Side-chain swaps in a nanobody against a PbsX family regulator

The target is a PbsX family transcriptional regulator from Bifidobacterium.

Target sequence: MSIKSERVRKGLTQQQLADKVPSMTRGRIAAYETGAIDVGNMTLDMALRFLEAFGRKALARQVRAVLIESPEGSKENDAK

Starting nanobody, numbered sequentially along the chain: EVQLLESGGGEVQPGGSLRLSCAASGFTSSLYVDSWYRQAPGKQREWVSTINLSGRTNYAESVKGRFTISRDNAKNTLYLQMSSLRAEDTAVYYCAKTSYTIGQILFGPPAIYWGQGTLVTVKP

Computed backbone of the complex, before any changes:
Amino acid sequence: MSIKSERVRKGLTQQQLADKVPSMTRGRIAAYETGAIDVGNMTLDMALRFLEAFGRKALARQVRAVLIESPEGSKENDAK
Amino acid sequence: EVQLLESGGGEVQPGGSLRLSCAASGFTSSLYVDSWYRQAPGKQREWVSTINLSGRTNYAESVKGRFTISRDNAKNTLYLQMSSLRAEDTAVYYCAKTSYTIGQILFGPPAIYWGQGTLVTVKP
């Protein structure tokens, strides 16, 4: 699986995906999709923003909760 | 080689204390969650405690106030301090490391690694 396959699954252009991810450009999306930039070099926060853009907001919330609890008083009752 | 090695198990009287250790080696991911699980004879493995990347801890209700999870990042070692031990705490204790690469976060799933287990016996 890849950023391209998830973008296409959501019916998004590269620009539309870039608009959904903070501080992202279409050119960087293209670079991720061609492999010019390694996806593995992405920050955790950026990866979670991509998940949200792919329509996987619940998964992004779960990963954030498991790894780092929210400081905004969101006390999730996760199965731990 | 990825390895998790538990130690510190043994026999103890009710009300006693033990400290379990789990030495980790060969891990390269910077995104992980460390946990303890236990499995009593004839029962399913159950979650005991978790310490997340930021150091926040959570415990199963049955061990809250008696067990403390901690981690020494310089030694790559996870600990479980067990106090006020009861017969029902008798089990094989396993450490687990759930490792998240960015690719696993984006496209799933994370890898979970297990130790071989250390036996804790609380005498009746």
């Amino acid at each position: 699986m890849s950023i391209k396959s998830e973008r296409v699954r959501k019916g998004l252009t590269q620009q539309q995906l870039a608009d959904k991810v903070p501080s992202m450009t279409r050119g960087r999306i293209a670079a991720y999709e061609t492999g010019a930039i390694d996806v593995g070099n992405m920050t955790l926060d950026m990866a979670l923003r991509f998940l949200e853009a792919f329509g996987r907001k619940a998964l992004a919330r779960q990963v954030r909760a498991v790894l780092i609890e929210s400081p905004e008083g969101s006390k999730e009752n996760d199965a731990k | 080689e990825v390895q998790l090695l538990e130690s510190g198990g043994g026999e103890v009287q009710p009300g006693g204390s033990l400290r379990l250790s789990c030495a980790a080696s060969g891990f390269t991911s910077s995104l992980y969650v460390d946990s303890w699980y236990r499995q009593a004879p004839g029962k399913q493995r159950e979650w005991v405690s978790t310490i997340n990347l930021s150091g926040r801890t959570n415990y199963a209700e049955s061990v809250k106030g008696r067990f403390t999870i901690s981690r020494d990042n310089a030694k790559n070692t996870l600990y479980l301090q067990m106090s006020s031990l009861r017969a029902e705490d008798t089990a094989v204790y396993y450490c687990a490391k759930t490792s998240y690469t960015i690719g696993q976060i984006l496209f799933g799933p994370p890898a979970i690694y297990w130790g071989q287990g250390t036996l804790v016996t609380v005498k009746p």

All structures and outcomes here are computed predictions, and none has been tested by experiment.

Is it true that the design with L31R and I105L is predicted to bind more poorly than the starting nanobody, our initial reference? Yes, far more poorly. In the reference, binder Leu31 rests on target Leu44, and binder Ile105 on target Val63. A charge beside Leu44 may be costly, but the design cannot be placed reliably on the target, and neither swap can be singled out.

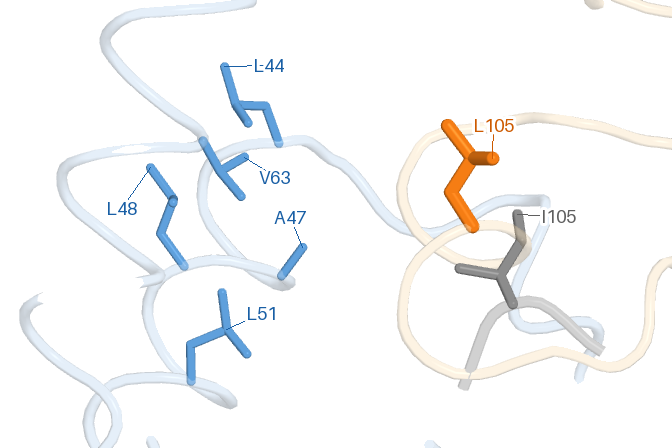
I105L near target Leu44, Ala47 and Val63, with the old side chain gray, the new one orange and target residues blue. Dashes in these pictures mark polar contacts in a single prediction; the discussion ignores those that don't recur across predictions.

Should R56D with I102L bind less or more avidly than the reference? Far less avidly, by prediction. Binder Arg56 lay against target Glu69, which an aspartate might repel, while binder Ile102 nestled among target Val39, Gly40, Met42 and Ala47. No dependable structure shows what the new side chains do.

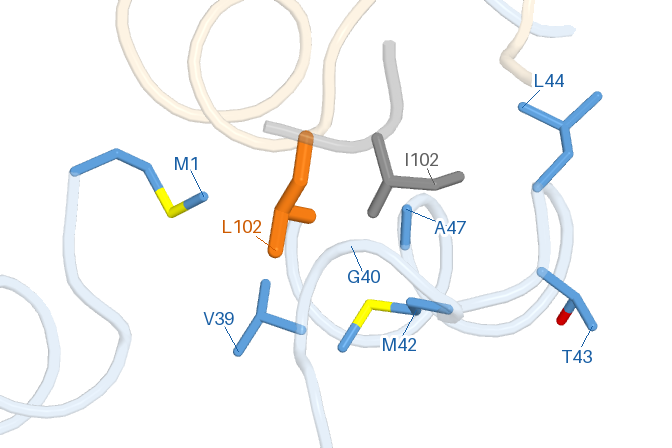
I102L beside target Val39, Gly40, Met42 and Ala47.

In deciding what to keep, should we expect R56S with N58K to bind worse than the reference? Yes, it is predicted to be worse. The binder gives up the arginine that met target Glu69, while its Asn58 had no lasting contact. The new binding geometry is too uncertain to explain the result.

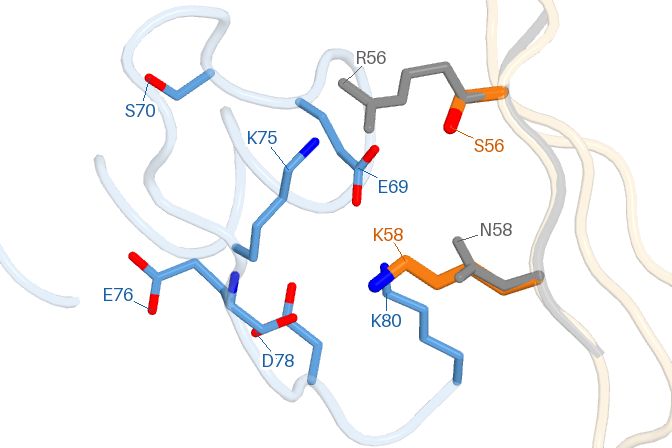
R56S and N58K, laid onto the reference pose, near target Glu69, Ser70 and Lys75.

A colleague expects I102L alone to weaken binding. Does the prediction agree? Yes, by a wide margin, and no trustworthy complex emerges. Leucine is as large and oily as isoleucine but branches farther from the backbone, so the target patch around Val39 and Met42 seems to select for shape.

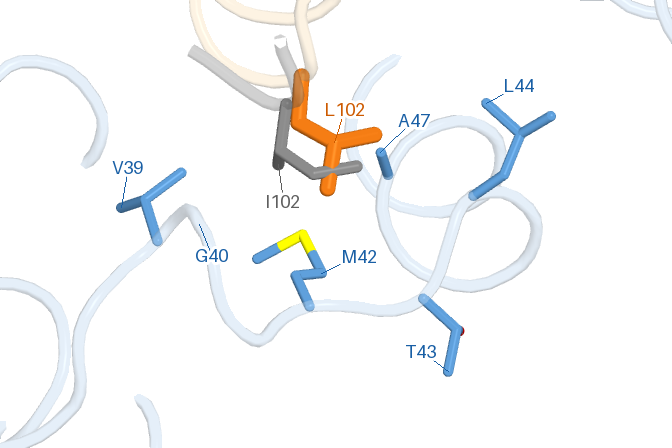
I102L with target Val39, Gly40, Met42 and Ala47.

Does Y100W with G103E bind less or more avidly in the model? More avidly, and this design becomes the reference. Binder Trp100 covers target Leu67 as tyrosine did, perhaps helped by its broader ring. Binder Glu103 lands near target Asp38, a seemingly unfavorable pairing of like charges where glycine had no stable contact. Binder Ile105 also moves from target Val63 to Leu44 and Ala47, and binder Leu106 reaches target Phe50. Either swap could be responsible.

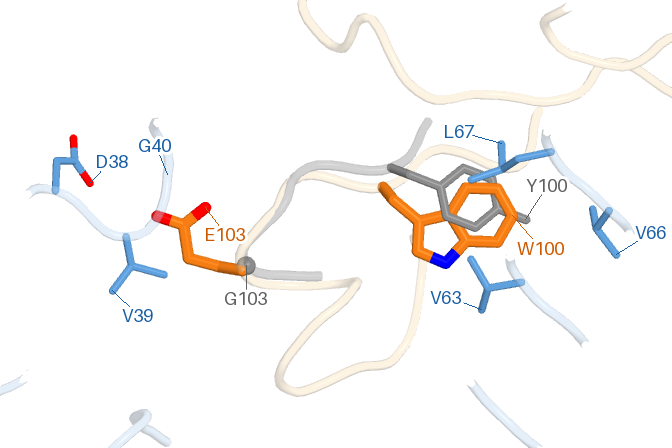
Y100W and G103E near target Asp38, Val66 and Leu67.

Should a design with Y32N, L53F and I105H be set aside as a weaker binder? Yes, predicted binding is far worse. Binder position 32 still only grazes target Leu67. Binder Phe53 keeps its backbone hydrogen bond to that residue and adds packing on it and target Leu44. However, binder His105 leaves target Leu44 and Ala47 and merely brushes target Arg56. The nanobody shifts, and its Leu106 loses target Met42 and Ala47, possibly because polar histidine suits this oily surface poorly.

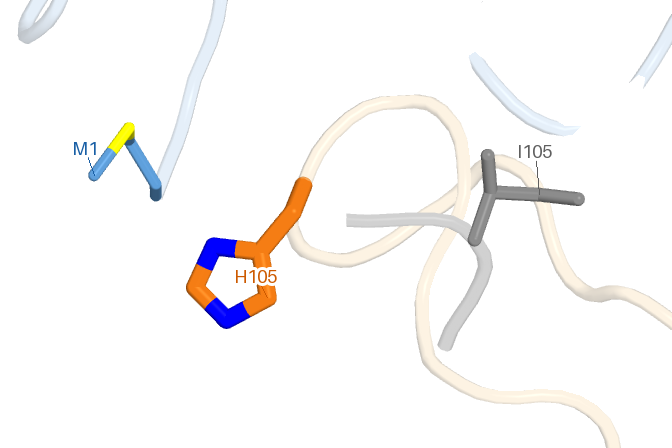
I105H near target Met1, with the old binder laid onto the new pose.

Is it true that R56H is expected to bind more poorly than the reference? No, it is predicted to bind more strongly, and the swap is carried forward. Arginine simply leaned on target Glu69. Binder His56 hydrogen-bonds to the backbone of target Ile68, Glu69 and Ser70 and lies against Glu69 through Pro71. Binder Ser54 gains packing on target Ile68, though binder Asn52 loses its bond there. A compact polar group apparently suits this stretch better than a long, charged one.

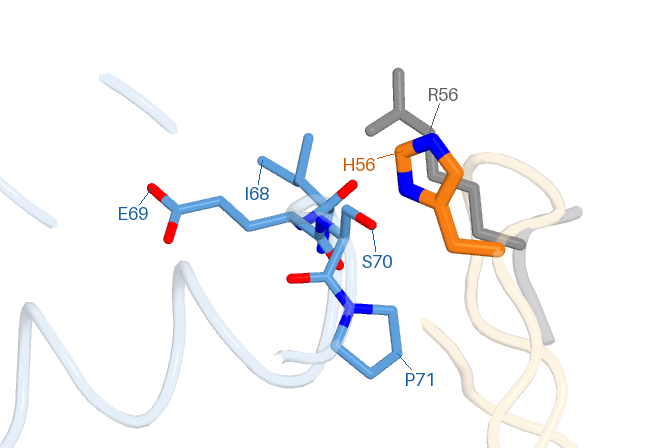
R56H alongside target Ile68, Glu69, Ser70 and Pro71.

Would Y32S, N52Y and S54N together bind less or more avidly? Less avidly, the model says. Binder Asn52 touched target Leu67 and Ile68 and bonded to the Glu69 backbone, whereas tyrosine only rests on target Val66. Binder position 54 moves its hydrogen bond from target Ile68 to Glu69, and binder position 32 stays marginal. The backbone bond from binder Leu53 to target Leu67 disappears, suggesting that the bulky ring disturbs a close fit.

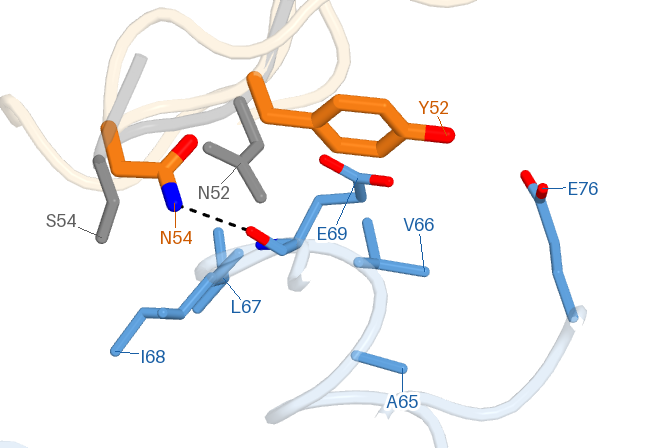
N52Y and S54N near target Val66, Leu67, Ile68 and Glu69.

Before keeping or dropping I102L with L106H, should we expect worse binding? Yes, the prediction is far worse. Binder Leu102 retains only target Ala47, and binder His106 trades target Met42, Ala47 and Phe50 for Met1 as the nanobody shifts. I102L was already damaging alone, so the histidine's share is unclear.

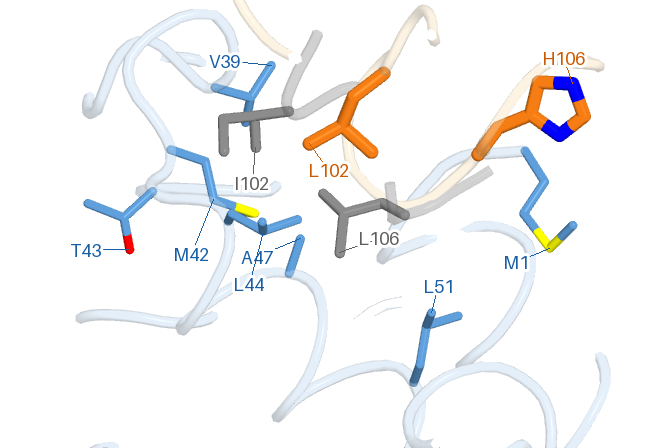
I102L and L106H among target Met1, Val39, Met42 and Ala47.

A colleague suspects that N58Q with I105L binds more poorly. Is that the prediction? Yes. Binder Gln58 meets target Pro71 as asparagine did, while binder Leu105 keeps target Ala47 and exchanges Leu44 for Leu51 and Val63. The cost may lie with their neighbors, since binder His56 loses target Pro71 and binder Leu106 loses target Phe50.

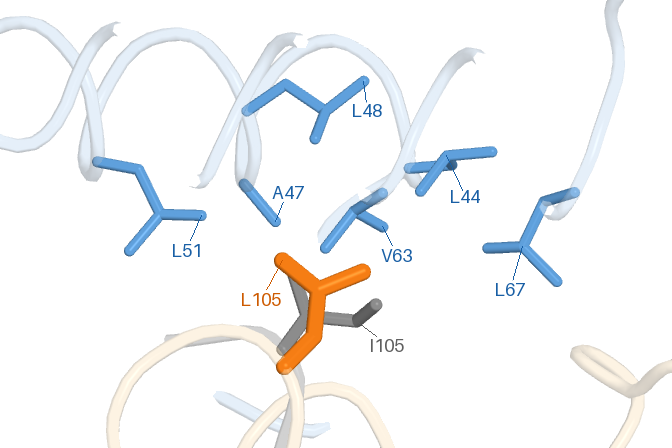
I105L near target Leu44, Ala47, Leu51 and Val63.

Is the design with H56K and N58L a less or a more avid binder? Less avid, as modelled. Binder Leu58 still reaches target Pro71, but binder Lys56 only skims target Glu69 and Ser70, and the pose moves. Losing the histidine's hydrogen bonds to the target backbone is a plausible cause.

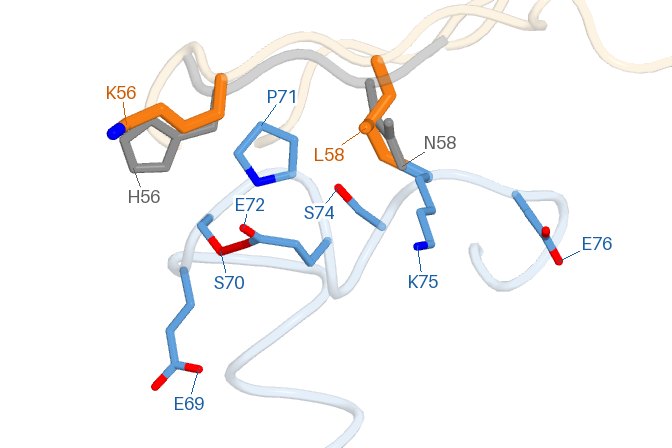
H56K and N58L beside target Glu69, Ser70 and Pro71.

When choosing designs, should we count I112L as worse than the reference? No, predicted binding is about the same, and the reference stays. Neither side chain at binder position 112 engages the target consistently. A new contact between binder Leu53 and target Leu67 brings no evident benefit.

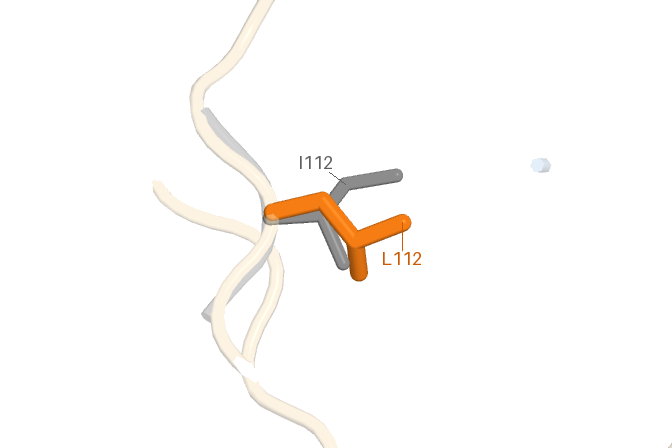
I112L, with no target residue close enough to draw.

Is it true that L31F, S54Y and F107D together should bind more poorly? Yes, far more poorly in the model, which finds no reliable placement. In the reference, binder Leu31 meets target Leu44, binder Ser54 bonds to target Ile68, and binder Phe107 lies across target Met1, Ser2, Ile3 and Glu6. Aspartate would remove that ring and bring negative charge near Glu6, although the other swaps may contribute.

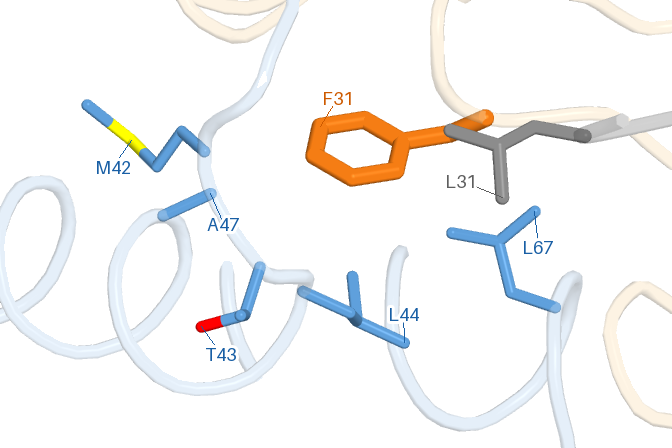
L31F near target Met42, Leu44 and Leu67.

Does S54W make the nanobody bind less or more avidly? Far less avidly, by prediction. Binder Trp54 still touches target Ile68 but lacks serine's hydrogen bond to its backbone. Binder Val33 and Asn52 both lose target Leu67, and binder Leu31 loses target Leu44, as though the large ring wedges the surfaces apart.

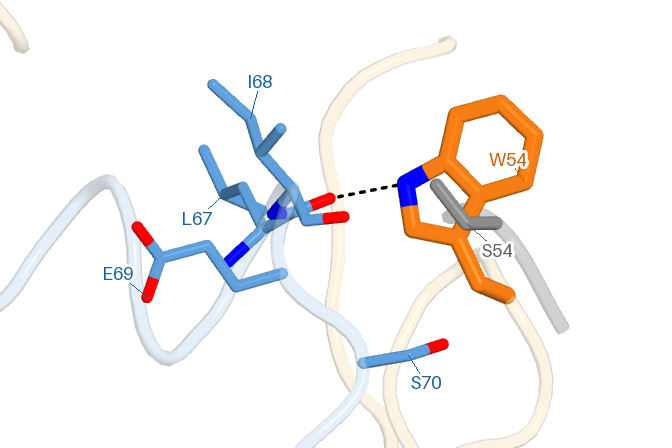
S54W beside target Leu67, Ile68, Glu69 and Ser70.

In weighing whether to keep L106V, should we expect it to bind worse? Yes, computed binding is worse. Binder Leu106 spanned target Met42, Ala47 and Phe50, whereas valine touches target Ala47 and Phe54. The shorter side chain probably fills this hydrophobic site less well.

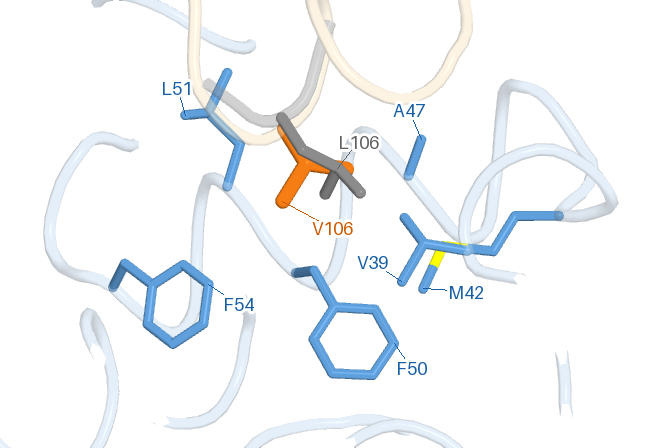
L106V among target Met42, Ala47, Phe50 and Phe54.

A colleague thinks N52Y, L53A and H56L together weaken binding. Does the model agree? Yes. Binder Tyr52 again settles on target Val66, binder Ala53 loses the backbone bond to target Leu67, and binder Leu56 keeps only target Pro71. With binder Ser54 also releasing target Ile68, the likely cost is a whole row of hydrogen bonds.

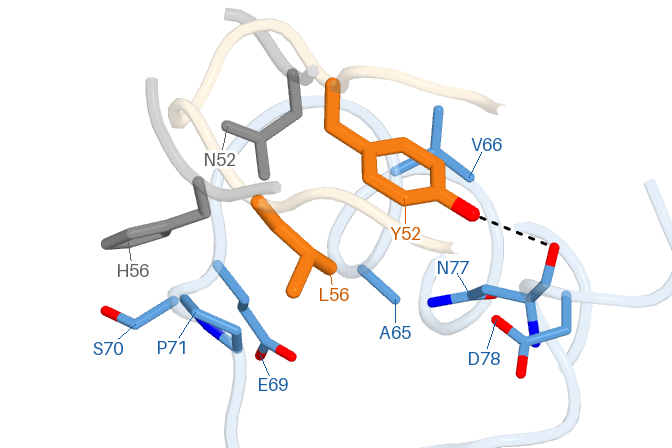
N52Y and H56L near target Val66, Glu69, Ser70 and Pro71.

Should S30R, L31F and H56N together bind less or more avidly? More avidly, by prediction, and this design becomes the reference. Binder Arg30 bonds to the backbone of target Gly40 and Met42, where serine had no regular partner. Binder Phe31 keeps target Leu44 and adds Leu67. Binder Asn56 retains part of histidine's role, bonding to the target Ile68 backbone and lying against Glu69 and Ser70. Binder Ile105 returns to target Val63. The gain belongs to the swaps as a group.

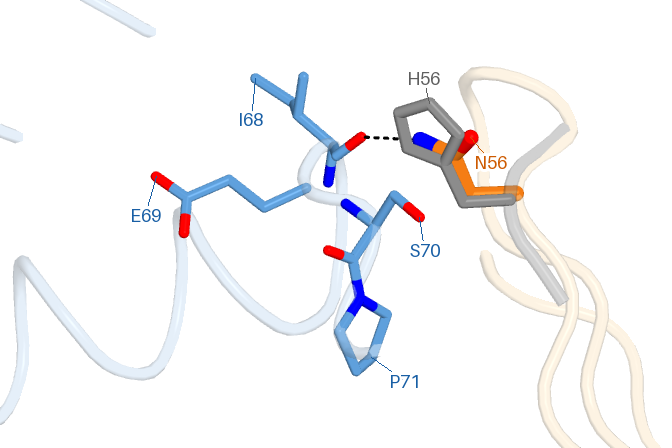
H56N alongside target Ile68, Glu69, Ser70 and Pro71.

Should R30H be passed over as binding worse than the reference? Yes, it is predicted to be worse. Binder His30 makes no lasting contact, so the bonds to target Gly40 and Met42 vanish, and binder Glu103 slips off target Val39. Arginine's reach appears to matter here.

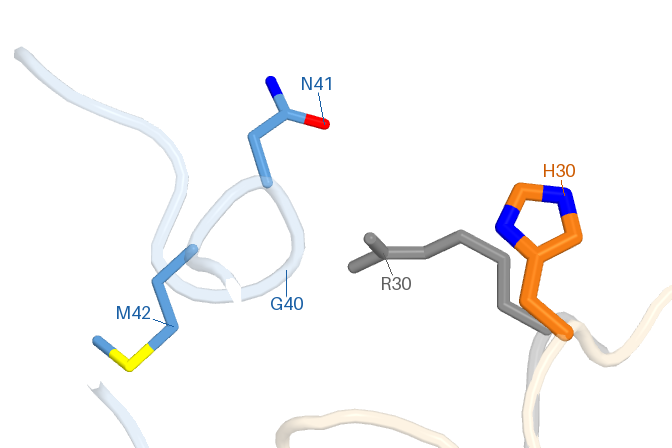
R30H near target Gly40, Asn41 and Met42.

Is it true that S54A, N56K and F107L together should bind more poorly? Yes, predicted binding falls sharply. Binder Ala54 trades serine's bond to target Ile68 for a backbone bond to Leu67, binder Lys56 hardly reaches target Ile68 and Glu69, and binder Asn52 loses its hold on both. Binder Leu107 keeps target Met1 and Ser2 but loses Ile3 and Glu6. Any of these losses could contribute.

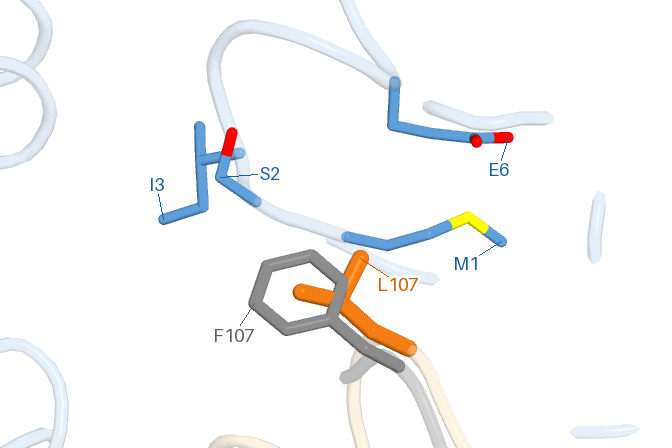
F107L beside target Met1, Ser2, Ile3 and Glu6.

The best design overall carries S30R, L31F, R56N, Y100W and G103E, and is predicted to bind far better than the starting nanobody.

Final sequence: EVQLLESGGGEVQPGGSLRLSCAASGFTSRFYVDSWYRQAPGKQREWVSTINLSGNTNYAESVKGRFTISRDNAKNTLYLQMSSLRAEDTAVYYCAKTSWTIEQILFGPPAIYWGQGTLVTVKP

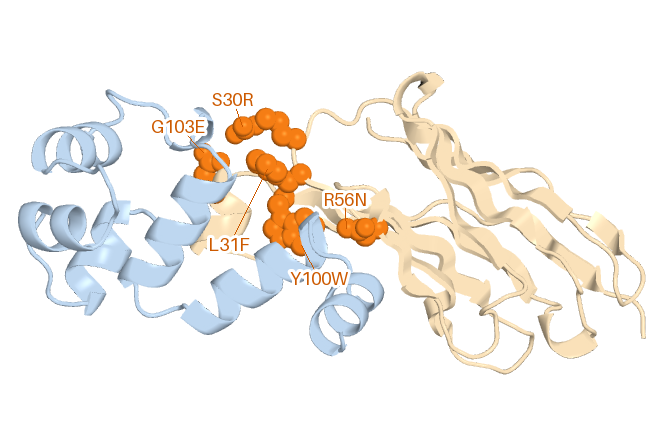
The final complex, with the target pale blue, the binder pale orange and side chains that differ from the start as orange spheres.

The predictions favor a binder that covers this target's hydrophobic surface with closely fitting side chains. In the binder's CDR3 loop, that means isoleucine at 102 and leucine at 106 against target Met42 and Ala47, where even conservative swaps lose ground. Binder Ile105, on target Val63, and Phe107, on the target's N terminus, also seem worth keeping, although they were changed only alongside other residues. The favored design sets aromatic rings at binder positions 31 and 100 against target Leu67, though neither was tested alone.

The predictions also favor hydrogen bonds to the target backbone. Binder Arg30 reaches target Gly40 and Met42, while binder Asn52, Ser54, the Leu53 backbone and histidine or asparagine at 56 line the target from Leu67 to Ser70. They argue against bulky rings at binder positions 52 and 54, long charged side chains at 56, and polar replacements at 105 to 107, with the caution that much of this evidence comes from combined swaps.